The binder covers a mixed surface on an archaeal toxin of the RelE/ParE family, part of a type II toxin-antitoxin system. A strand offers backbone groups and hydrophobic side chains, while the neighboring helices present leucines bordered by polar and charged residues.

Target sequence: MCSSRRGKRTDSSKMNYKVIWKPKPLKFLNKLQKNVALRILEKIDKLKEEPFRYLEYYRGADVYKLRIGNFRLLVDVNFETQTLIIEVFDKRGRIYK

The starting design, a 65-residue minibinder, lays two helices against this surface: PDLELNPEEADLSSFIDFLEQVRRLLKEASPEEREYYEEIYEKYFRLMIKKLKKEVEEEGEEEDE

All structures and binding changes here are computed, and none is confirmed by experiment. Each round mutates the best design so far, called the reference. Target residues are identified as such, and all others belong to the binder.

## Round 1: positions 38 and 45

The first variant has methionine in place of Glu38, which touches target Lys18, and tyrosine in place of Phe45, which rests against target Trp21 and Leu41. The binder is now predicted to bind more readily, and both mutations enter the reference.

Met38 also reaches target Ile20, and Glu42 settles against target Lys18. Tyr45 keeps the ring's contacts and adds target Val19 and a hydrogen bond to target Trp21. Fuller coverage of the strand probably helps, though neither mutation can be credited alone.

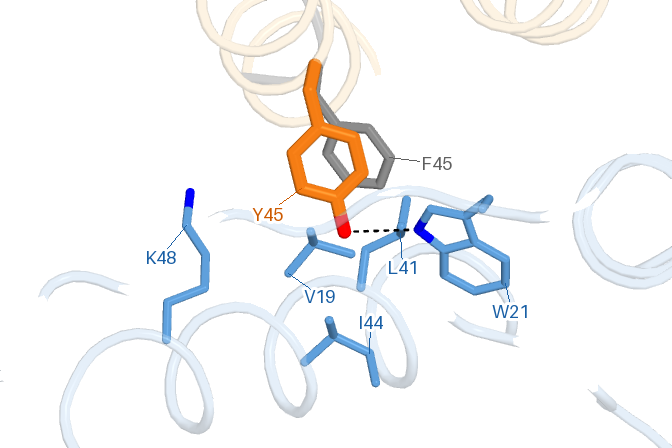
Tyrosine (orange) in place of Phe45 (gray), with target residues including Val19, Trp21 and Leu41 in blue. The close-ups each come from a single predicted structure, whose polar contacts are dashed; a bond that most other predictions lack is treated as absent in the text.

## Round 2: positions 19 and 20

Lysine goes in place of Leu19, which grazes target Leu26, and arginine in place of Glu20, which lies against target Pro23. The pair greatly weakens predicted affinity.

Lys19 hydrogen-bonds to the backbone of target Trp21, and Leu12 gains contacts, but Arg20 has no lasting partner. Arg23 loses target Ile20, and Met38 loses target Lys18. This rearrangement apparently costs more than it returns.

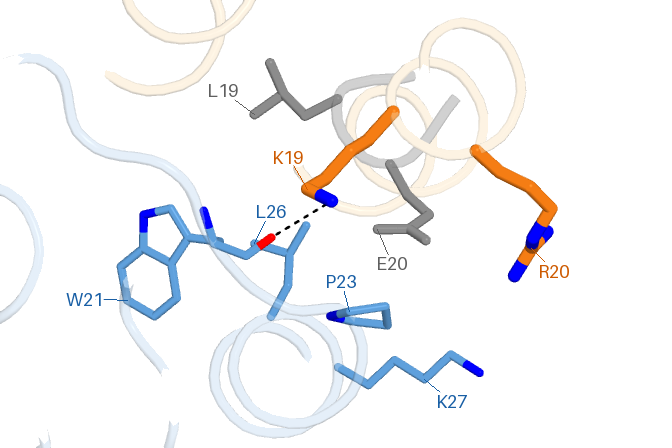
Lysine in place of Leu19 and arginine in place of Glu20, with target Trp21, Pro23 and Leu26.

## Round 3: positions 42 and 57

This round puts methionine in place of Glu42, next to target Lys18, and lysine in place of Glu57, which has no regular target partner. The modelled complex seems about as tightly bound, so the reference stays. Met42 extends to target Val19 without evident benefit.

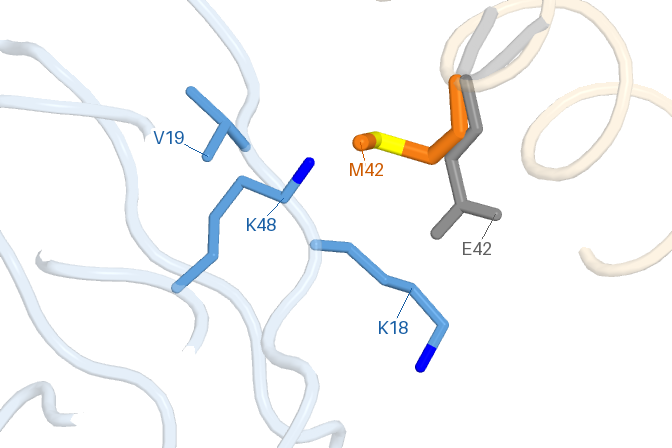
Methionine in place of Glu42, with target Lys18 and Val19.

## Round 4: positions 23 and 53

Methionine stands in place of Arg23, which touches target Ile20 and Pro23, and arginine in place of Lys53, which touches target Leu38. The binder is expected to bind much as before, and neither mutation is kept.

Met23 gives up target Pro23, while Arg53 adds a salt bridge to target Glu42. The effects may cancel, or both may be small.

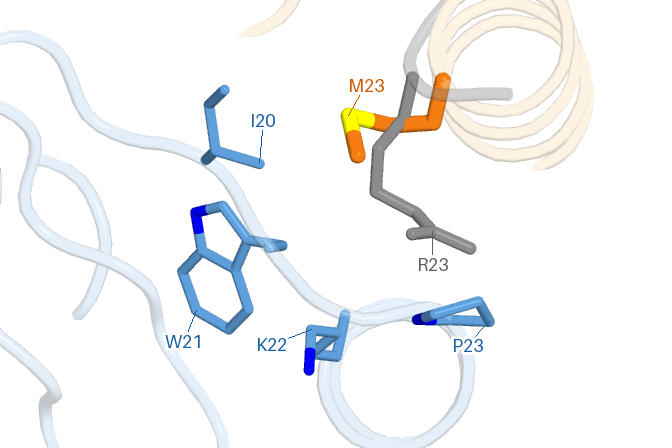
Methionine in place of Arg23, with target Ile20 and Pro23.

## Round 5: positions 16, 19, 41 and 52

The first helix takes histidine in place of Ile16, which contacts target Leu26 and Asn30, and valine in place of the marginal Leu19. The second takes isoleucine in place of Tyr41 and aspartate in place of Leu52. Tyr41 leans on target Ile20 and hydrogen-bonds to the backbone of target Trp21, while Leu52 nestles among target Lys34, Ala37 and Leu38.

Predicted affinity falls sharply, and the binder cannot be placed reliably. A carboxylate in a largely nonpolar site and the loss of the tyrosine hydroxyl are both plausible causes.

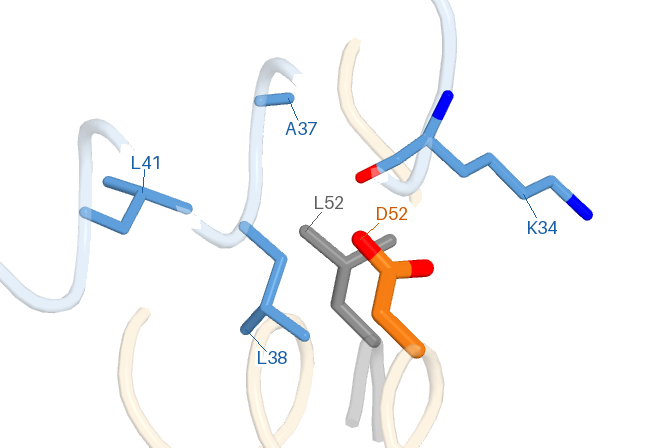
Aspartate in place of Leu52, overlaid on the reference pose with target Lys34, Ala37 and Leu38.

## Round 6: positions 52 and 59

Glutamate goes in place of Leu52, beside target Ala37 and Leu38, and glutamine in place of Glu59, which forms a salt bridge with target Lys34. The computed complex seems far more loosely bound, and its geometry is uncertain. Even near a lysine, an acid may replace leucine's packing poorly, though removing the charge at 59 could also matter.

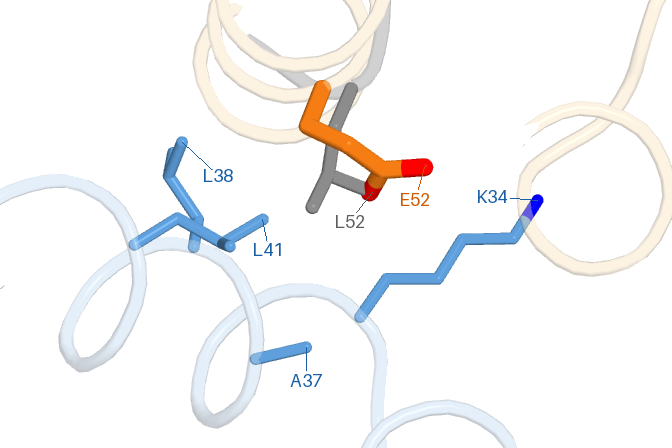
Glutamate in place of Leu52, with target Lys34, Ala37 and Leu38.

## Round 7: positions 20, 41, 52 and 56

Here isoleucine is in place of Glu20, by target Pro23, and lysine in place of Tyr41, on the target strand. Tyrosine in place of Leu52 and phenylalanine in place of Val56 alter residues that both touch target Lys34 and Leu38.

The binder is predicted to bind much less readily, with no dependable arrangement. The rings may be too bulky against the target helix, and lysine may not reproduce the fit of Tyr41.

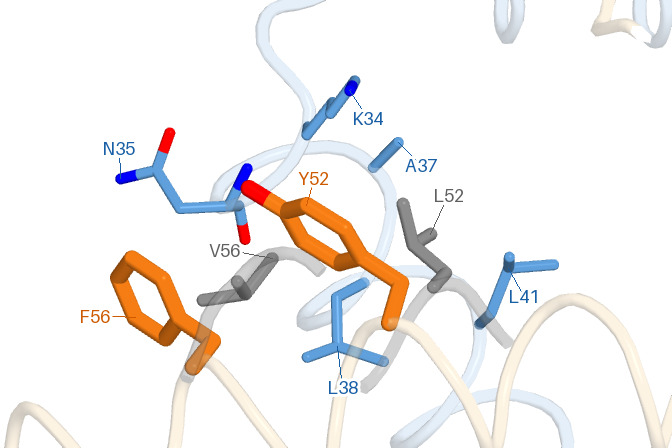
Tyrosine in place of Leu52 and phenylalanine in place of Val56, overlaid on the reference pose with target Lys34, Asn35 and Leu38.

## Round 8: positions 41 and 55

Glutamine comes in place of Tyr41, the partner of target Ile20 and Trp21, and isoleucine in place of Glu55, which pairs with the charge of target Lys34. Together they severely weaken computed affinity and leave the contacts unresolved. Losing the aromatic ring, the salt bridge or both could account for this.

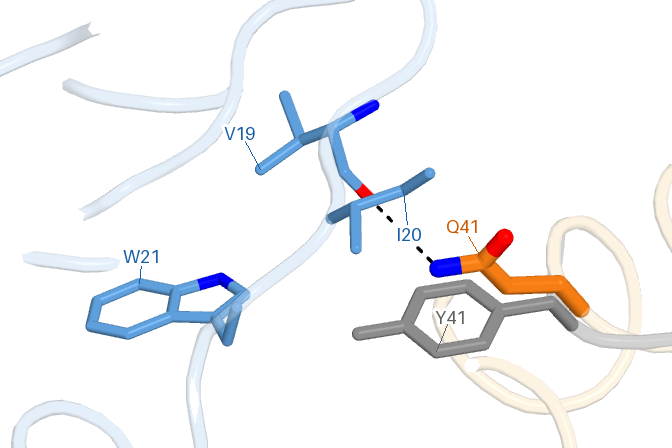
Glutamine in place of Tyr41, with target Val19, Ile20 and Trp21.

## Round 9: positions 23, 30, 38 and 45

Among residues touching the target strand, serine goes in place of Arg23, aspartate in place of Met38 and phenylalanine in place of Tyr45. Aspartate in place of Ser30 changes a loop outside the interface. The modelled complex seems more loosely bound.

Ser23 only skims the target, Asp38 misses target Ile20, and Phe45 lacks the hydrogen bond and the contact with target Val19. Thinner strand coverage probably outweighs new contacts made by Ile16 and the binder's Leu26.

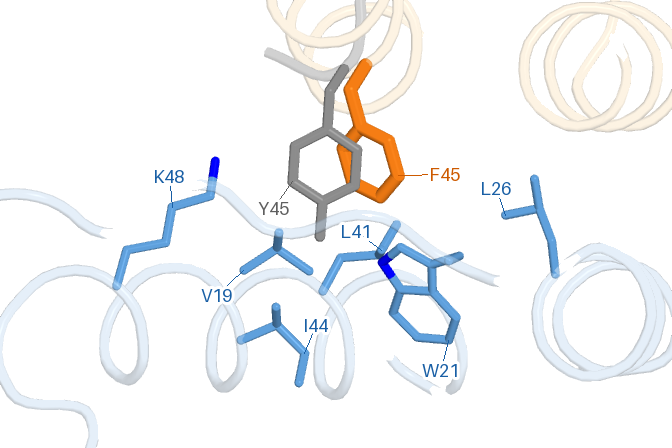
Phenylalanine in place of Tyr45, with target Val19, Trp21 and Leu41.

## Round 10: positions 13 and 45

Leucine is tried in place of Ser13, which hydrogen-bonds to target Asn30, with valine in place of Tyr45, which meets target Val19, Trp21 and Leu41. The binder is predicted to bind about as readily, and the reference is unchanged.

Leu13 rests on target Asn30 and Ile16 gains target Lys27, but Val45 makes no sustained contact. Either the new packing compensates, or the tyrosine matters less than its contacts suggest.

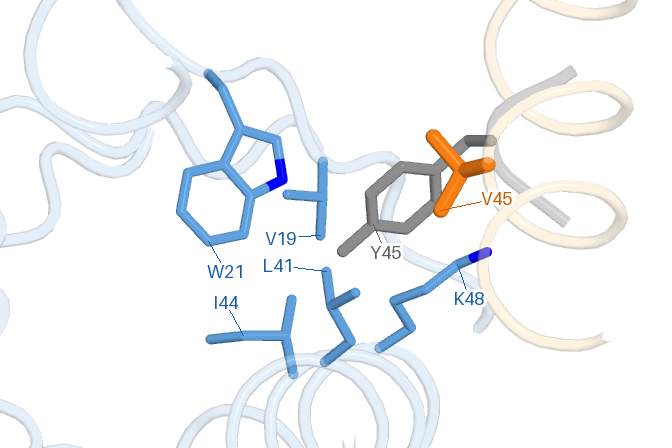
Valine in place of Tyr45, with target Val19, Trp21 and Leu41.

## Round 11: positions 23, 38, 45 and 57

Serine in place of Arg23, aspartate in place of Met38 and phenylalanine in place of Tyr45 revisit the strand contacts, now with lysine in place of the noncontacting Glu57. The set weakens predicted affinity.

Asp38 forms a salt bridge with target Lys18, but strand packing thins again, and Met48 loses target Leu41. The resemblance to round 9 implicates the shared mutations as a group.

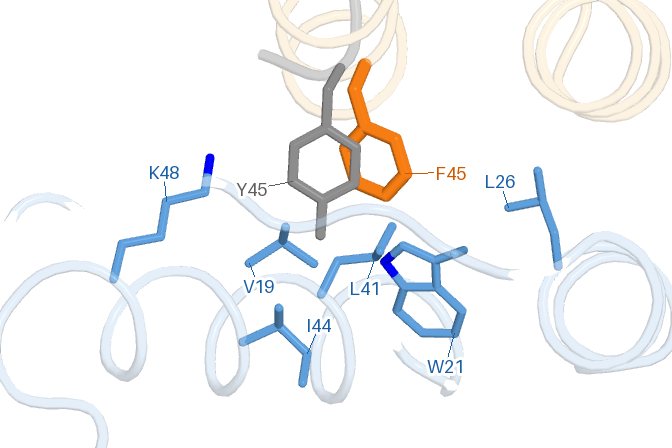
Phenylalanine in place of Tyr45, with target Val19, Trp21 and Leu41.

## Round 12: positions 16, 42, 45 and 55

This variant has serine in place of Ile16, valine in place of Glu42, tryptophan in place of Tyr45 and aspartate in place of Glu55. The old residues touch target Leu26, Lys18, Trp21 and Lys34, respectively. The computed complex seems much looser, with no trustworthy placement. Lost hydrophobic contact at 16, crowding at 45 or shorter reach at 55 might each contribute.

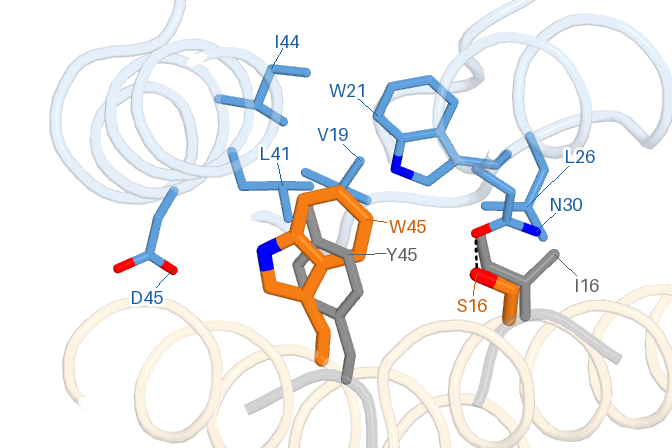
Tryptophan in place of Tyr45 and serine in place of Ile16, with target Trp21, Leu26, Asn30 and Leu41.

## Round 13: positions 20 and 52

Phenylalanine goes in place of Glu20, against target Pro23, and asparagine in place of Leu52, against target Lys34, Ala37 and Leu38. The binder is expected to bind far less readily, and its position is unclear. Even an uncharged polar group may suit position 52 poorly, although the mutation at 20 could be responsible.

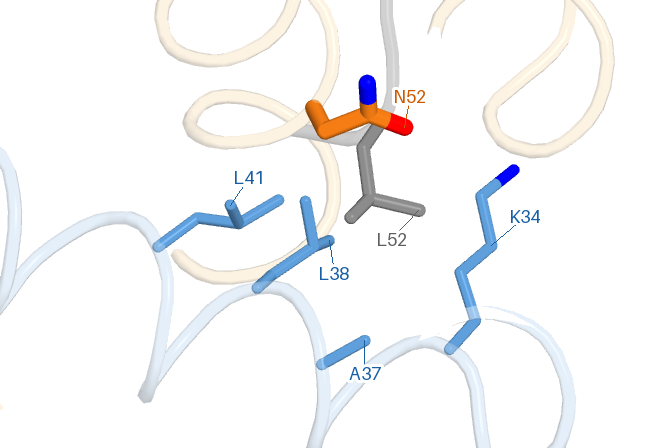
Asparagine in place of Leu52, with target Lys34, Ala37 and Leu38.

## Round 14: positions 12 and 51

Tyrosine comes in place of Leu12, which brushes target Asn30, and arginine in place of Lys51, which has no lasting target contact. The pair improves predicted affinity and joins the reference.

Tyr12 lightly touches target Leu29, Asn30, Lys34 and Ala37, while Arg51 remains unengaged. Such faint contacts do not clearly explain the gain.

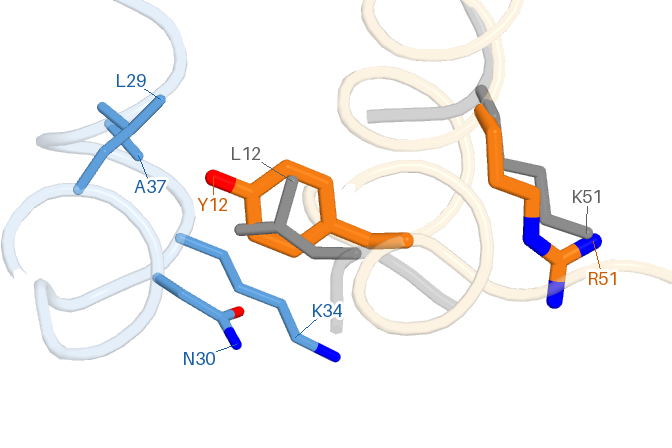
Tyrosine in place of Leu12 and arginine in place of Lys51, with target Leu29, Asn30, Lys34 and Ala37.

## Round 15: positions 39 and 46

Arginine in place of Glu39 and lysine in place of Arg46 change residues without persistent target contacts. The modelled complex seems about as tightly bound, and neither is adopted. The new side chains also find no partner, consistent with the outcome.

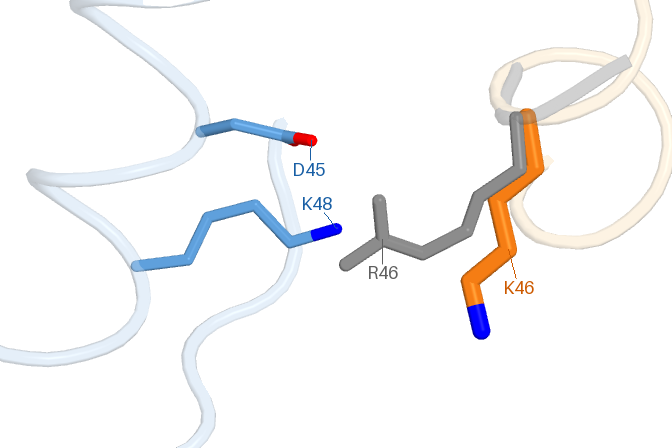
Lysine in place of Arg46, with target Asp45 and Lys48.

## Round 16: positions 12, 49, 52 and 56

Isoleucine goes in place of the lightly engaged Tyr12, and valine in place of Ile49, which touches target Leu41. Glutamate goes in place of both Leu52 and Val56, which cover target Leu38. The binder is predicted to bind far less readily, in no well-defined orientation. Stripping water from charged groups to cover this nonpolar patch would probably be costly.

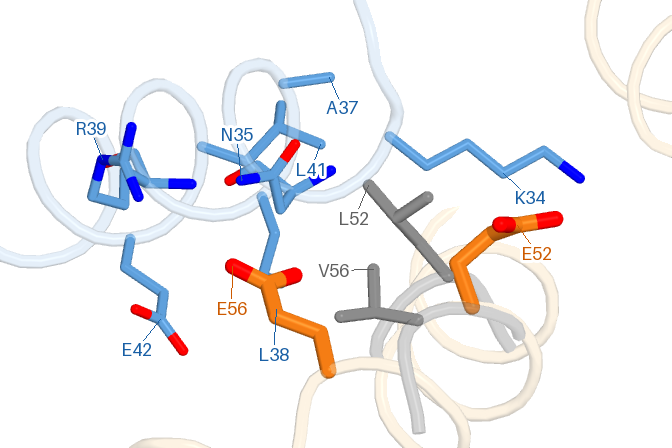
Glutamate in place of Leu52 and Val56, overlaid on the reference pose with target Lys34, Ala37 and Leu38.

## Round 17: positions 41 and 55

Leucine stands in place of Tyr41, on the target strand, and methionine in place of Glu55, the partner of target Lys34. Computed affinity drops steeply, and the contacts cannot be assigned. Hydrophobic bulk apparently cannot replace the tyrosine's hydrogen-bonding ring and the salt bridge together.

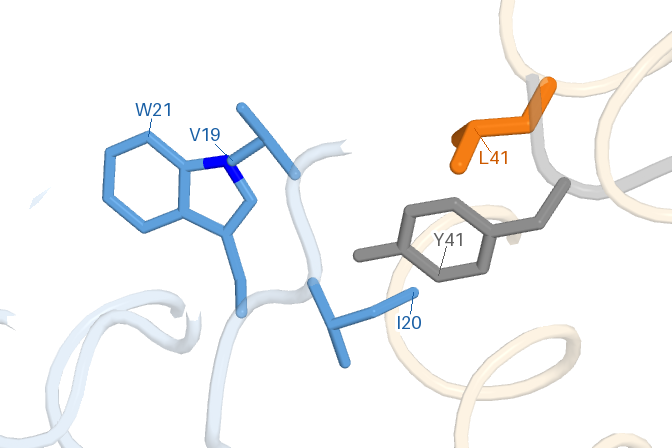
Leucine in place of Tyr41, with target Val19, Ile20 and Trp21.

## Round 18: positions 2, 39, 42 and 65

This round combines asparagine in place of Asp2, arginine in place of Glu39, methionine in place of Glu42 and glutamine in place of Glu65. Only Glu42 has a regular partner, target Lys18. The modelled complex seems more tightly bound, and all four mutations are carried forward.

Met42 adds target Val19, while the others stay unengaged. Met42 and Arg39 each appear in earlier neutral rounds, so contacts alone do not explain the gain. Removing four negative charges may contribute.

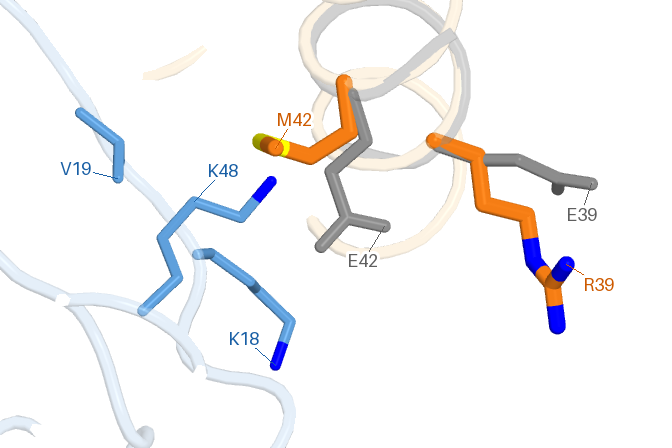
Methionine in place of Glu42 and arginine in place of Glu39, with target Lys18, Val19 and Lys48.

## Round 19: positions 26 and 55

Glutamine goes in place of the binder's Leu26, which grazes target Ile20, and alanine in place of Glu55, which pairs with target Lys34. The binder is now predicted to bind less readily, so the reference stands.

Ala55 still touches the lysine but cannot pair with its charge. Gln26 disengages, and Glu20 and Arg23 lose target Pro23. The missing salt bridge is a likely contributor.

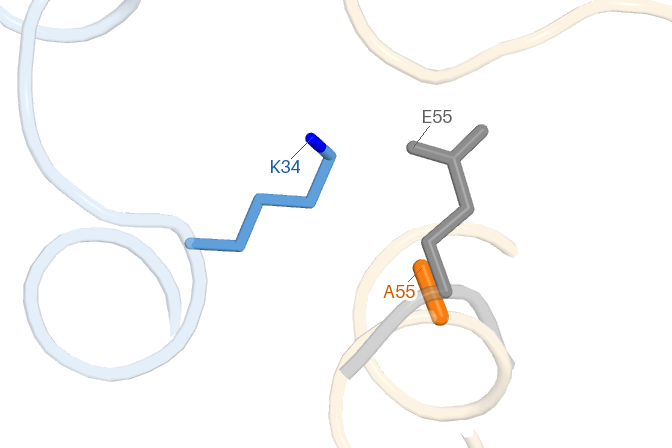
Alanine in place of Glu55, with target Lys34.

## The resulting design

The best design comes from round 18 and includes the mutations of rounds 1 and 14. Its interface is modelled with confidence, and its predicted binding is far better than that of the start.

Final sequence: PNLELNPEEADYSSFIDFLEQVRRLLKEASPEEREYYMRIYMKYYRLMIKRLKKEVEEEGEEEDQ

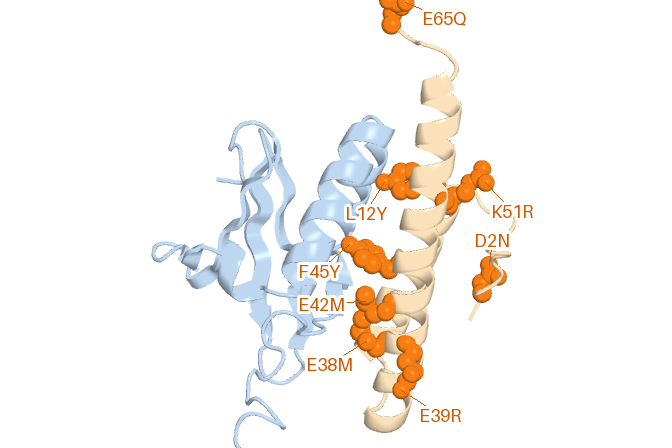
The final complex, with the target pale blue, the binder pale orange and side chains that differ from the start as orange spheres.

## What this target wants

Along the target strand, from Lys18 to Trp21, the predictions favor broad nonpolar coverage with hydrogen bonding, supplied by the binder's Met38, Tyr41, Met42 and Tyr45. Every variant lacking Tyr41 fares much worse, whereas position 45 accepts valine in one combination.

On the target helix bearing Lys34, Leu38 and Leu41, they favor hydrophobic binder residues at 48, 49, 52 and 56, with glutamates at 55 and 59 to meet the lysine. The binder's first helix completes the interface, with Ile16 on target Leu26 and the long side chains of Glu20 and Arg23 on target Pro23.

The predictions argue against charged, polar or bulky replacements for Leu52, shortening residues 23 and 38 together, and giving up Tyr41, Glu20 or the salt bridges to target Lys34. Because every round changes several residues, each of these preferences remains an inference.